# Designing a minibinder against a proteasome assembly chaperone family protein

The target is a proteasome assembly chaperone family protein from Nitrososphaerota.

Target sequence: MRDLRQPQRNDLNYRLGGLRWMRASNKPEIARIILTDFGKSADLSDAHVIDATPSAGIAPSIAVSYLIERFKPAKIAEIRSQYFPHVSLVSGGIASCPKIELYMHEDERAKLILISRNFTVDDSESGYLIADMLHSFLAGRKALNYYLLTGARLTGERGVYIASANLDDLKLFLKSGAKLLRSLEEIPADKLSTYLMHLYSRRTGRAWLLVAEVVPYFPDPAAARDLLEVLSKALGFEVDLKKLEEEIEKQRALVNEFRRDYERMVQERIKGDRRPLYIG

Starting binder, 90 residues: MFLNGLEQLKVFRLAMKLYLELKKAANNSDDDGDKERAKKAMRIIMKALVSGTLTEEVVEEIGEIIKKIKNKKKRHELVIMLIEAYQAMN

Predicted starting complex, target first:
Amino acid sequence: MRDLRQPQRNDLNYRLGGLRWMRASNKPEIARIILTDFGKSADLSDAHVIDATPSAGIAPSIAVSYLIERFKPAKIAEIRSQYFPHVSLVSGGIASCPKIELYMHEDERAKLILISRNFTVDDSESGYLIADMLHSFLAGRKALNYYLLTGARLTGERGVYIASANLDDLKLFLKSGAKLLRSLEEIPADKLSTYLMHLYSRRTGRAWLLVAEVVPYFPDPAAARDLLEVLSKALGFEVDLKKLEEEIEKQRALVNEFRRDYERMVQERIKGDRRPLYIG
Amino acid sequence: MFLNGLEQLKVFRLAMKLYLELKKAANNSDDDGDKERAKKAMRIIMKALVSGTLTEEVVEEIGEIIKKIKNKKKRHELVIMLIEAYQAMN
């Protein structure tokens, strides 16, 4: 049954959702963490928390979705709020609220917690409240290592760029094929993930920032593969990347023709947009 | 309904394939009307992909244009590709 279909990717609703949340919050429950039965009893200690913030190339989302498909991890929790920014929740999603889901995978090699979502939280107050809730839950249960995955256009050279508060924390990732992030004016992540990384760095835990170089404007499964290669080596888990390599090849075959037309369309728009100099 | 990253990748790829097939129709059709229909559909797809808003309404709009393509073989191929993209969205 598809009656809960939402108009996807309408950024307007996500921003207005933040505004509605702030205006409605006169001490109501802003967001809730809801544990599954497994999540109530699961031992999260020493888990690596991997956060795939929505960002350029959708590379972190592809990477975490791939891990979820390969490992089929158990869901442990979700965060819900009727004040989350959402596309057409009022018009079509009566039973479909945006949510943030947490999954856990454990095998002989690693214990991973995957934070999954495909929308941003850029309102400062709600971003901090949700980040504080996540950090309190995860770090309170001794999941103290947090890895923020993001994508950005940095140098133009493929790779995963790593930053952390401490140089010693960088060595494992540099040995695993990451490159040192020389400088970054602004973390390419939303407020939620930025605050969550800060809470891990400054309050309890450790935080790493992984920035994959992405091709702008298009989904970038190669950047997602780059993230997974570095993560798997550094954290010691194994994942078969063959199906992701197939996705990369499929994408590559199409992008050159499509990108060329896109660039021409942008140039034609610029030429056709000859407005008077000043409209006072 | 939220699409995860792999689902989004698949939808984007299918839409790109449809765009490129419409480009062939725009360049190669014997009928000037079919060329213009293909160009119109191309613009709609490109706008949707750039903005990240490939919605069911956009798919329906493209479908109405494809139905009017006179070349039966090309129309059939485009309909199949549109259905694949629509199924990947759901």

Structures and outcomes alike are computed, not measured: each verdict on binding comes from how a structure prediction model scored the interface.

Trial 1. The substitutions are L3I/R13V. What L3I/R13V does, basically, is leave predicted binding about as it was, so the reference stays the starting design. Binder residue 3 sits in the loop before helix 1, and its backbone hydrogen bond to the target's N118 survives the change. R13, on helix 1, forms a salt bridge with the target's E247 but also lies close to the like-charged K250. V13 gives up the salt bridge and rests against Q251 instead. Losing a mixed charge environment may cost little overall, though the pose also shifts and K23 picks up a salt bridge with E257.

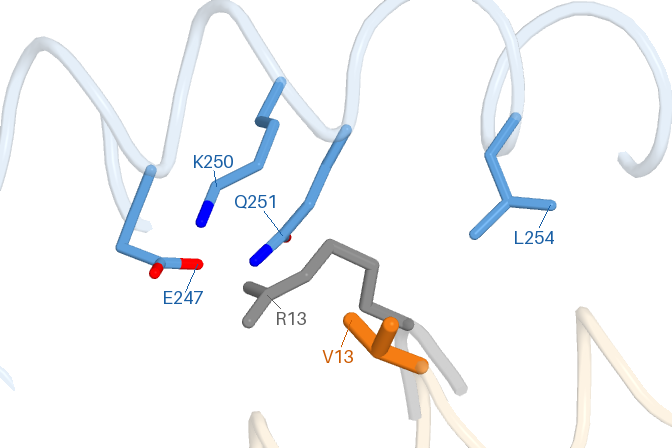
Close-up of R13V, with the old side chain in gray, the new one in orange and the target's E247, K250, Q251 and L254 in blue. Each close-up shows one of several predicted models, with close polar atoms joined by dashes; some don't hold up in repeat predictions, and the text doesn't count them.

Trial 2. Next come L3F/L6Y/M16F/N90T. Regarding the target, the L3F/L6Y/M16F/N90T variant is predicted to be a worse binder than the reference, which is kept. On helix 1, Y6 touches more of the target than L6 did, adding E69 and L244 to S65 and Y66, and F16 also reaches more residues than M16. Elsewhere, the backbone bonds from L3 to N118 and from G5 to S65 disappear, as does the N4 contact with S65. The bulkier aromatic side chains may disturb the start of the binder more than their extra contacts repay, but the trial can't separate the four changes. Residue 90, at the tail, touches nothing steadily before or after.

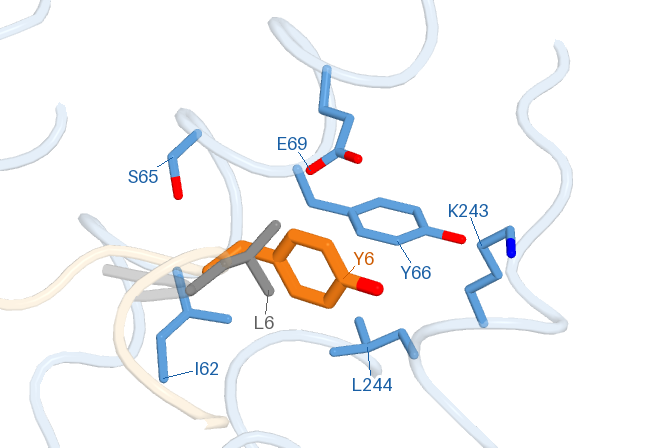
Close-up of L6Y beside the target's I62, S65, Y66, E69, K243 and L244.

Trial 3. This variant carries F2S/L6S/Q8S/F12I. Flagging F2S/L6S/Q8S/F12I: probably far looser than the reference, by prediction, and not carried forward. In the reference, F2 lies against P98 and N118 of the target, L6 against S65 and Y66, Q8 against I58, and F12 against F218 and P219. The model can't settle on a trustworthy placement for the variant, so its new contacts can't be read. Serine is small and polar, so replacing F2 and L6 with it probably strips away greasy surface that helped hold the binder in place.

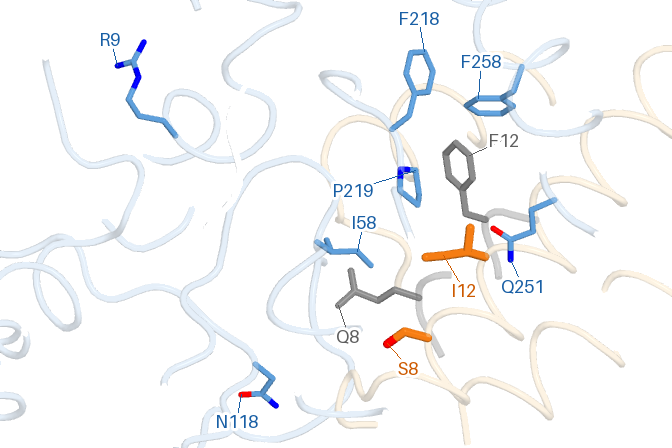
Close-up of F12I and Q8S near the target's R9, I58, N118, F218, P219, Q251 and F258.

Trial 4. The pair here is N4S/L49I. N4S/L49I likely makes the binder, relative to the reference, neither tighter nor looser in the model's view, and the reference stays. N4, in the loop before helix 1, rests on the target's S65; the smaller S4 only grazes it, while the backbone of L6 gains a hydrogen bond to S65. On helix 2, I49 covers the target's F258 just as L49 did. Leucine and isoleucine are similar in size and equally greasy, which probably explains why that contact persists.

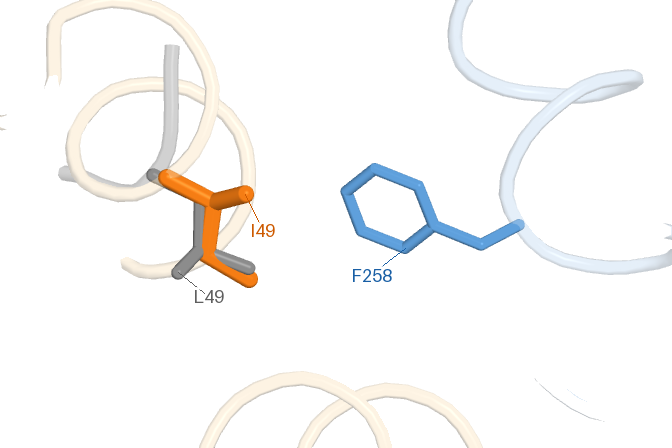
Close-up of L49I against the target's F258.

Trial 5. The substitutions are R13Q/L20V/E56K. What R13Q/L20V/E56K does, basically, is leave predicted binding about where it was, so nothing is carried forward. On helix 1, Q13 swaps the salt bridge with the target's E247 for hydrogen bonds to E247, including its backbone, and to Q251. Further along the helix, the shorter V20 has a weaker hold on E257 than L20 did. E56, at helix 3, had only a marginal contact with the target's R5, and K56 has none. The new hydrogen bonds may compensate for the lost charge pairing.

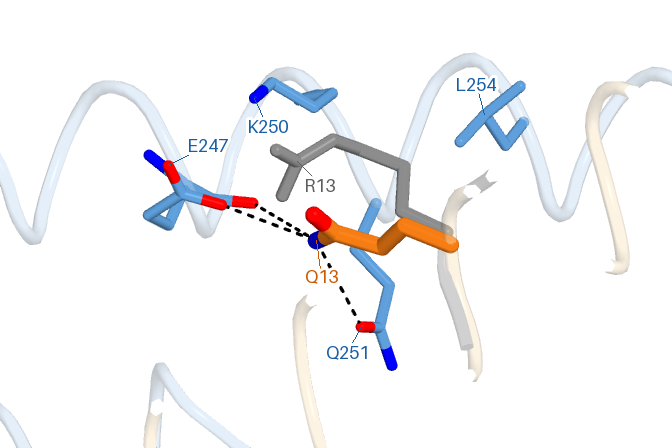
Close-up of R13Q beside the target's E247, K250, Q251 and L254.

Trial 6. Now G5I/M16L. Regarding the target, the G5I/M16L variant is predicted to be a better binder than the reference, and both substitutions are carried forward. G5, at the start of helix 1, has no side chain to offer and holds S65 only through its backbone. I5 loses that bond but lies against the target's I62, S65 and Y66. Farther along, L16 keeps M16's contacts with L254 and F258 and adds V255. More greasy surface in a largely greasy stretch is a plausible reason for the gain, though the two changes arrive together. The pose shifts too: the contacts of F2 and L3 with N118 are lost, while L9 gains a backbone hydrogen bond to Q251.

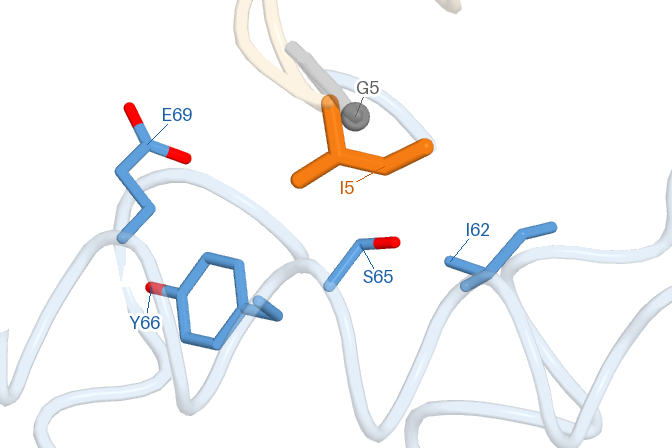
Close-up of G5I with the target's I62, S65, Y66 and E69, the old binder laid onto the new pose.

Trial 7. On top of that reference come L20I/S51T/E56N. Flagging L20I/S51T/E56N: probably tighter than the reference, by prediction, and all three are kept. On helix 1, I20 still lies against the target's E257 but no longer against L254. T51, on helix 2, loses a faint touch on I279, and N56, at helix 3, gains an equally faint one on G93. These contacts don't explain the improvement, and the trial doesn't show which substitution is responsible.

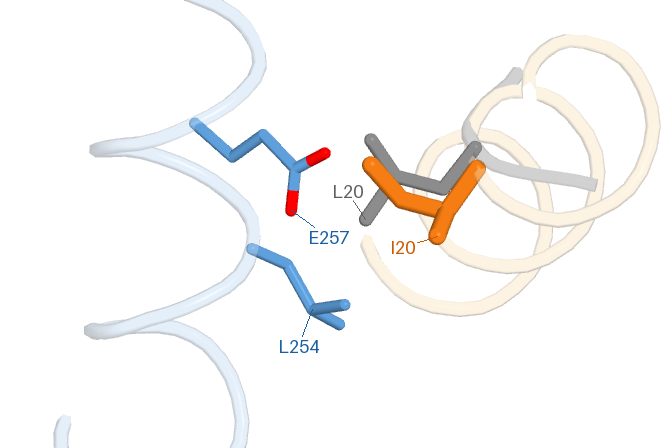
Close-up of L20I beside the target's L254 and E257.

Trial 8. The next set is K10I/K23A/L49F. K10I/K23A/L49F likely makes the binder, relative to the reference, a far looser binder by prediction, so the reference stands. On helix 1, K23 bridges to two acidic target residues, E257 and D261; A23 has no charge and barely reaches D261. On helix 2, F49 leaves F258 and only brushes Y217 and P219. Residue 10 grazes E247 either way. Losing the positive charge opposite two acids is a likely part of the problem, but the displaced residue 49 could matter as well.

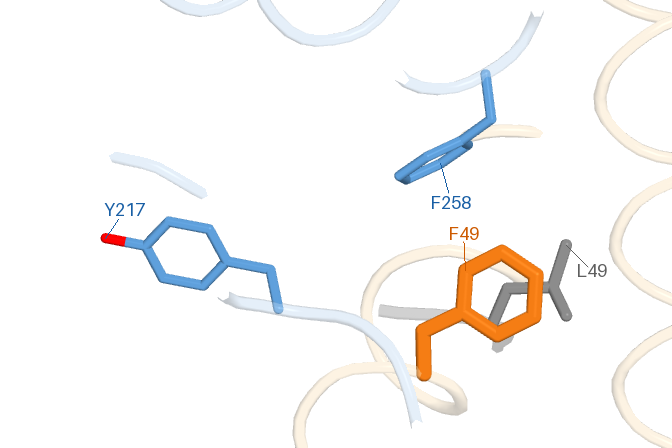
Close-up of L49F near the target's Y217 and F258.

Trial 9. Here the substitutions are I5T/L16I/K23M. What I5T/L16I/K23M does, basically, is sharply reduce predicted binding, and none of it is kept. All three positions are on helix 1. I5 covers the target's I62, S65 and Y66, L16 covers L254, V255 and F258, and K23 pairs with E257 and D261. The variant has no reliable predicted placement, so the fate of each contact is unknown. Threonine is more polar than isoleucine and methionine carries no charge, so both ends of the helix may lose some of their grip.

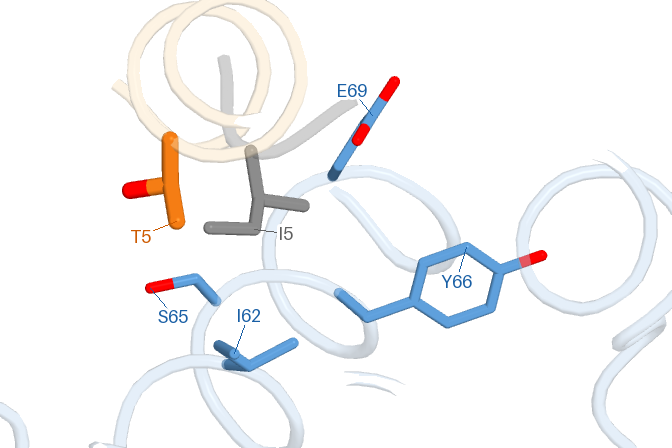
Close-up of I5T near the target's I62, S65, Y66 and E69, the variant laid onto the earlier design's pose.

Trial 10. Four helix 1 positions change together: R13W/L16F/Y19H/K23R. Regarding the target, the R13W/L16F/Y19H/K23R variant is predicted to be a far worse binder than the reference, which is retained. In the reference, R13 pairs with E247, L16 sits on L254, V255 and F258, Y19 contacts F258 and hydrogen-bonds to D261, and K23 bridges to E257 and D261. Again the model gives no dependable pose. K23R keeps the positive charge, so the trouble may lie more with the larger aromatic rings at 13 and 16 or the loss of tyrosine at 19, but the trial can't tell them apart.

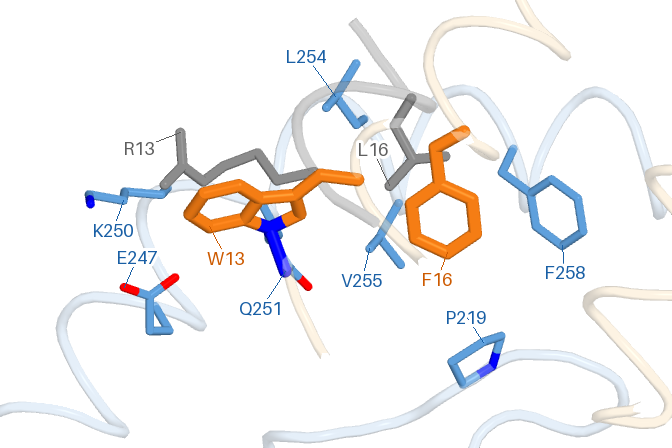
Close-up of R13W and L16F near the target's P219, E247, K250, Q251, L254, V255 and F258.

Trial 11. The variant is R13Q/Y19W/V50Y. Flagging R13Q/Y19W/V50Y: probably far looser than the reference, by prediction, and not carried forward. Q13 keeps a hydrogen bond to the target's E247 in place of the salt bridge. W19 still lies against F258 and D261 and adds E257, but the hydrogen bond to D261 is gone. Y50, on helix 2, touches the same F258 and Y262 as V50. The pose shifts, and I5 slips off S65 and Y66. Fitting in two bulkier aromatic residues may cause that shift, though the contacts don't settle it.

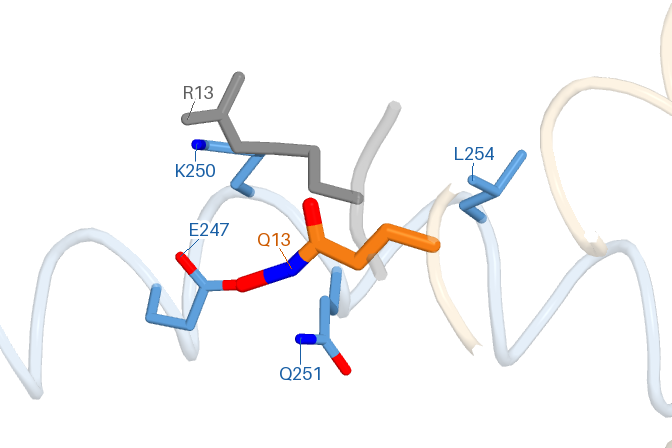
Close-up of R13Q beside the target's E247, K250, Q251 and L254.

Trial 12. This one is M46W/N56L. M46W/N56L likely makes the binder, relative to the reference, a looser binder by prediction, and the reference stays. On helix 2, W46 keeps all of M46's contacts, with F258, Y262 and M265 of the target, and adds D261. L56, at helix 3, gives up a faint touch on G93. The contact list, if anything, looks richer, so it doesn't explain the loss; tryptophan's bulk could be straining the fit.

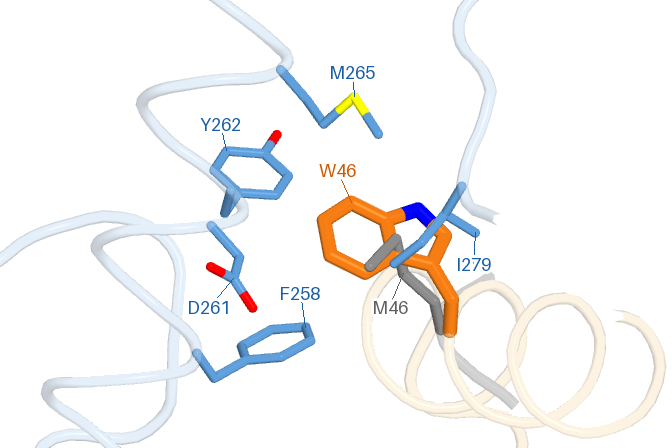
Close-up of M46W among the target's F258, D261, Y262, M265 and I279.

Trial 13. Both substitutions, L6F/F12K, are on helix 1. What L6F/F12K does, basically, is sharply reduce predicted binding, so neither is kept. F6 touches the same target residues as L6: Y66, E69 and K243. F12 lies against F218 and P219, while K12 holds only P219. A charged lysine is a poor match for a greasy phenylalanine, which is a likely reason for the loss, although L6F isn't cleared by this trial.

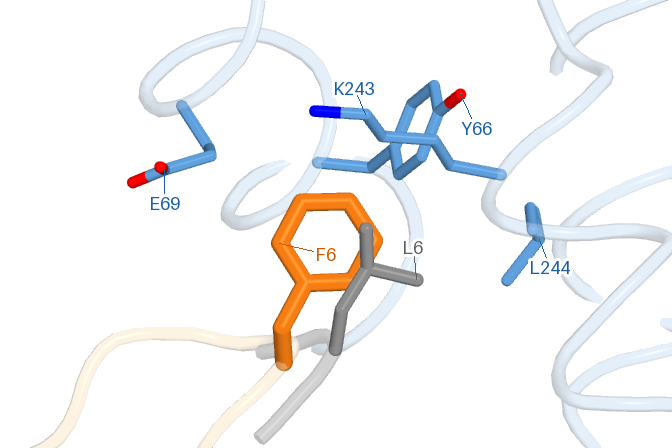
Close-up of L6F with the target's Y66, E69, K243 and L244.

Trial 14. The substitutions are N4R/L6Q/M89A. Regarding the target, the N4R/L6Q/M89A variant is predicted to be a far worse binder than the reference, which remains in place. N4 hydrogen-bonds to the target's E69; R4 loses that residue and merely grazes S91. Q6 trades L6's contacts with Y66, E69 and K243 for a hydrogen bond to E247. I5 also comes away from S65 and Y66 as the pose shifts. M89, on helix 4, made only slight contact with G92, and A89 makes none. Putting polar glutamine where a greasy leucine sat probably weakens this end of the helix.

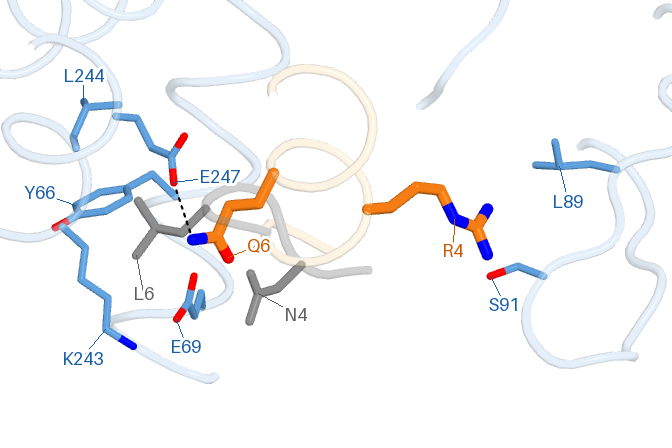
Close-up of L6Q and N4R near the target's Y66, E69, L89, S91, K243, L244 and E247.

Trial 15. Next, N4T/R43M/K47E/E77K. Flagging N4T/R43M/K47E/E77K: probably tighter than the reference, by prediction, and all four are carried forward. T4 gives up N4's hydrogen bond but still rests on the target's E69. On helix 2, R43 had no steady contact, whereas M43 lies against M265. Residues 47 and 77, on helices 2 and 4, touch nothing steadily before or after. The new greasy contact between two methionines may help, but the trial doesn't isolate it.

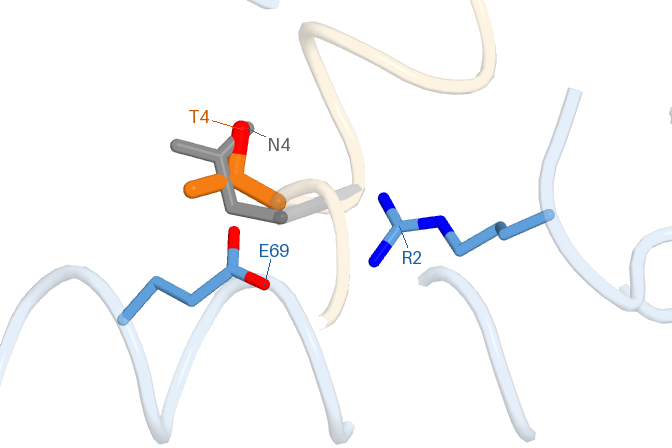
Close-up of N4T near the target's R2 and E69.

Trial 16. The pair is I5G/L49F. I5G/L49F likely makes the binder, relative to the reference, a far looser binder by prediction, and it is dropped. I5 covers the target's I62, S65, Y66 and E69, and its backbone hydrogen-bonds to E69. G5 only skims I58, S61, I62 and S65, and the binder takes up a different pose. F49 still contacts F258. Removing I5's greasy side chain is a likely contributor, with L49F not ruled out.

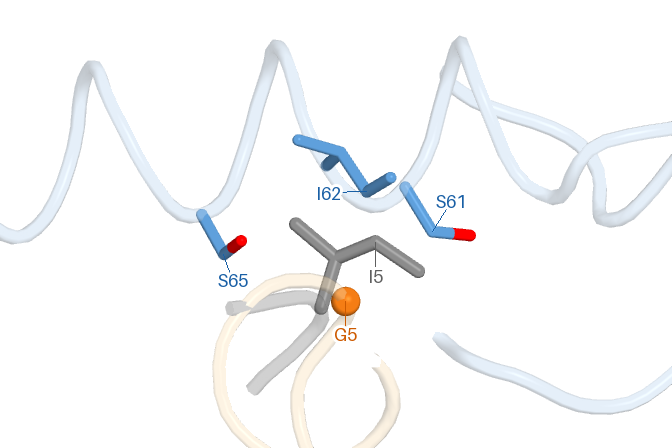
Close-up of I5G near the target's S61, I62 and S65, the old binder laid onto the new pose.

Trial 17. Finally, M1S/K17E. What M1S/K17E does, basically, is leave predicted binding about as it was, so the reference is unchanged. S1, in the opening loop, gains only faint touches on the target's S91 and I94. On helix 1, E17 lies against L254 just as K17 did, even with its charge reversed. That suggests the charge at 17 matters little here, though the pose shifts slightly.

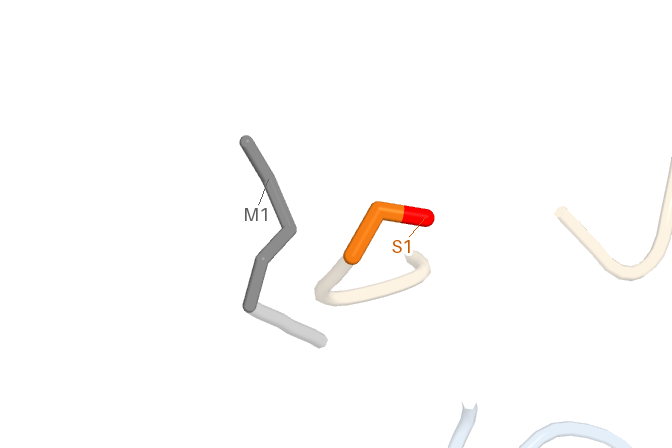
Close-up of M1S, with no target residue close enough to be drawn.

The best design overall is therefore the reference from trial 15. It combines G5I/M16L, L20I/S51T/E56N and N4T/R43M/K47E/E77K, and is predicted to bind far better than the starting design.

Final binder sequence: MFLTILEQLKVFRLALKLYIELKKAANNSDDDGDKERAKKAMMIIMEALVTGTLTNEVVEEIGEIIKKIKNKKKRHKLVIMLIEAYQAMN

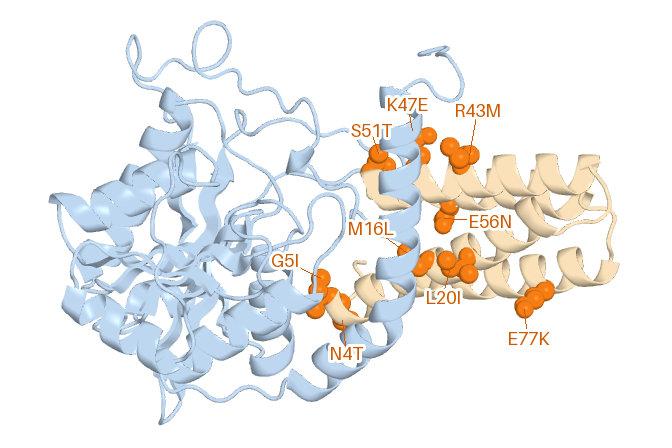
The whole final complex, with the target in pale blue, the binder in pale orange and the side chains that differ from the start as orange spheres.

What does this target want from a binder? The predictions favor one long helix, helix 1, carrying most of the interface, with helix 2 in support. Near its start, positions 5 and 6 call for greasy, medium-sized side chains against the target's I62, S65 and Y66: isoleucine at 5 and leucine at 6. Every trial that replaces either of these two fares worse, though always alongside other changes. F12 belongs against F218 and P219, and leucine is the best choice seen at 16, facing L254, V255 and F258.

At the far end of the helix, Y19 and K23 meet acidic residues. Keeping a tyrosine at 19 and a lysine at 23 is the safer course, although no trial tests either alone. Position 13 is less clear: valine and glutamine each pass without a predicted loss in one early trial, so the salt bridge with E247 looks useful rather than essential. Position 17 appears tolerant. On helix 2, methionines at 43 and 46, leucine or isoleucine at 49 and valine at 50 suit the greasy patch around F258, Y262 and M265.

The things to avoid are polar or missing side chains at 5 and 6, a charge at 12, and extra aromatic bulk along either helix, even when it appears to add contacts. Most of these lessons come from substitutions made together, so they are best treated as leads to test one at a time.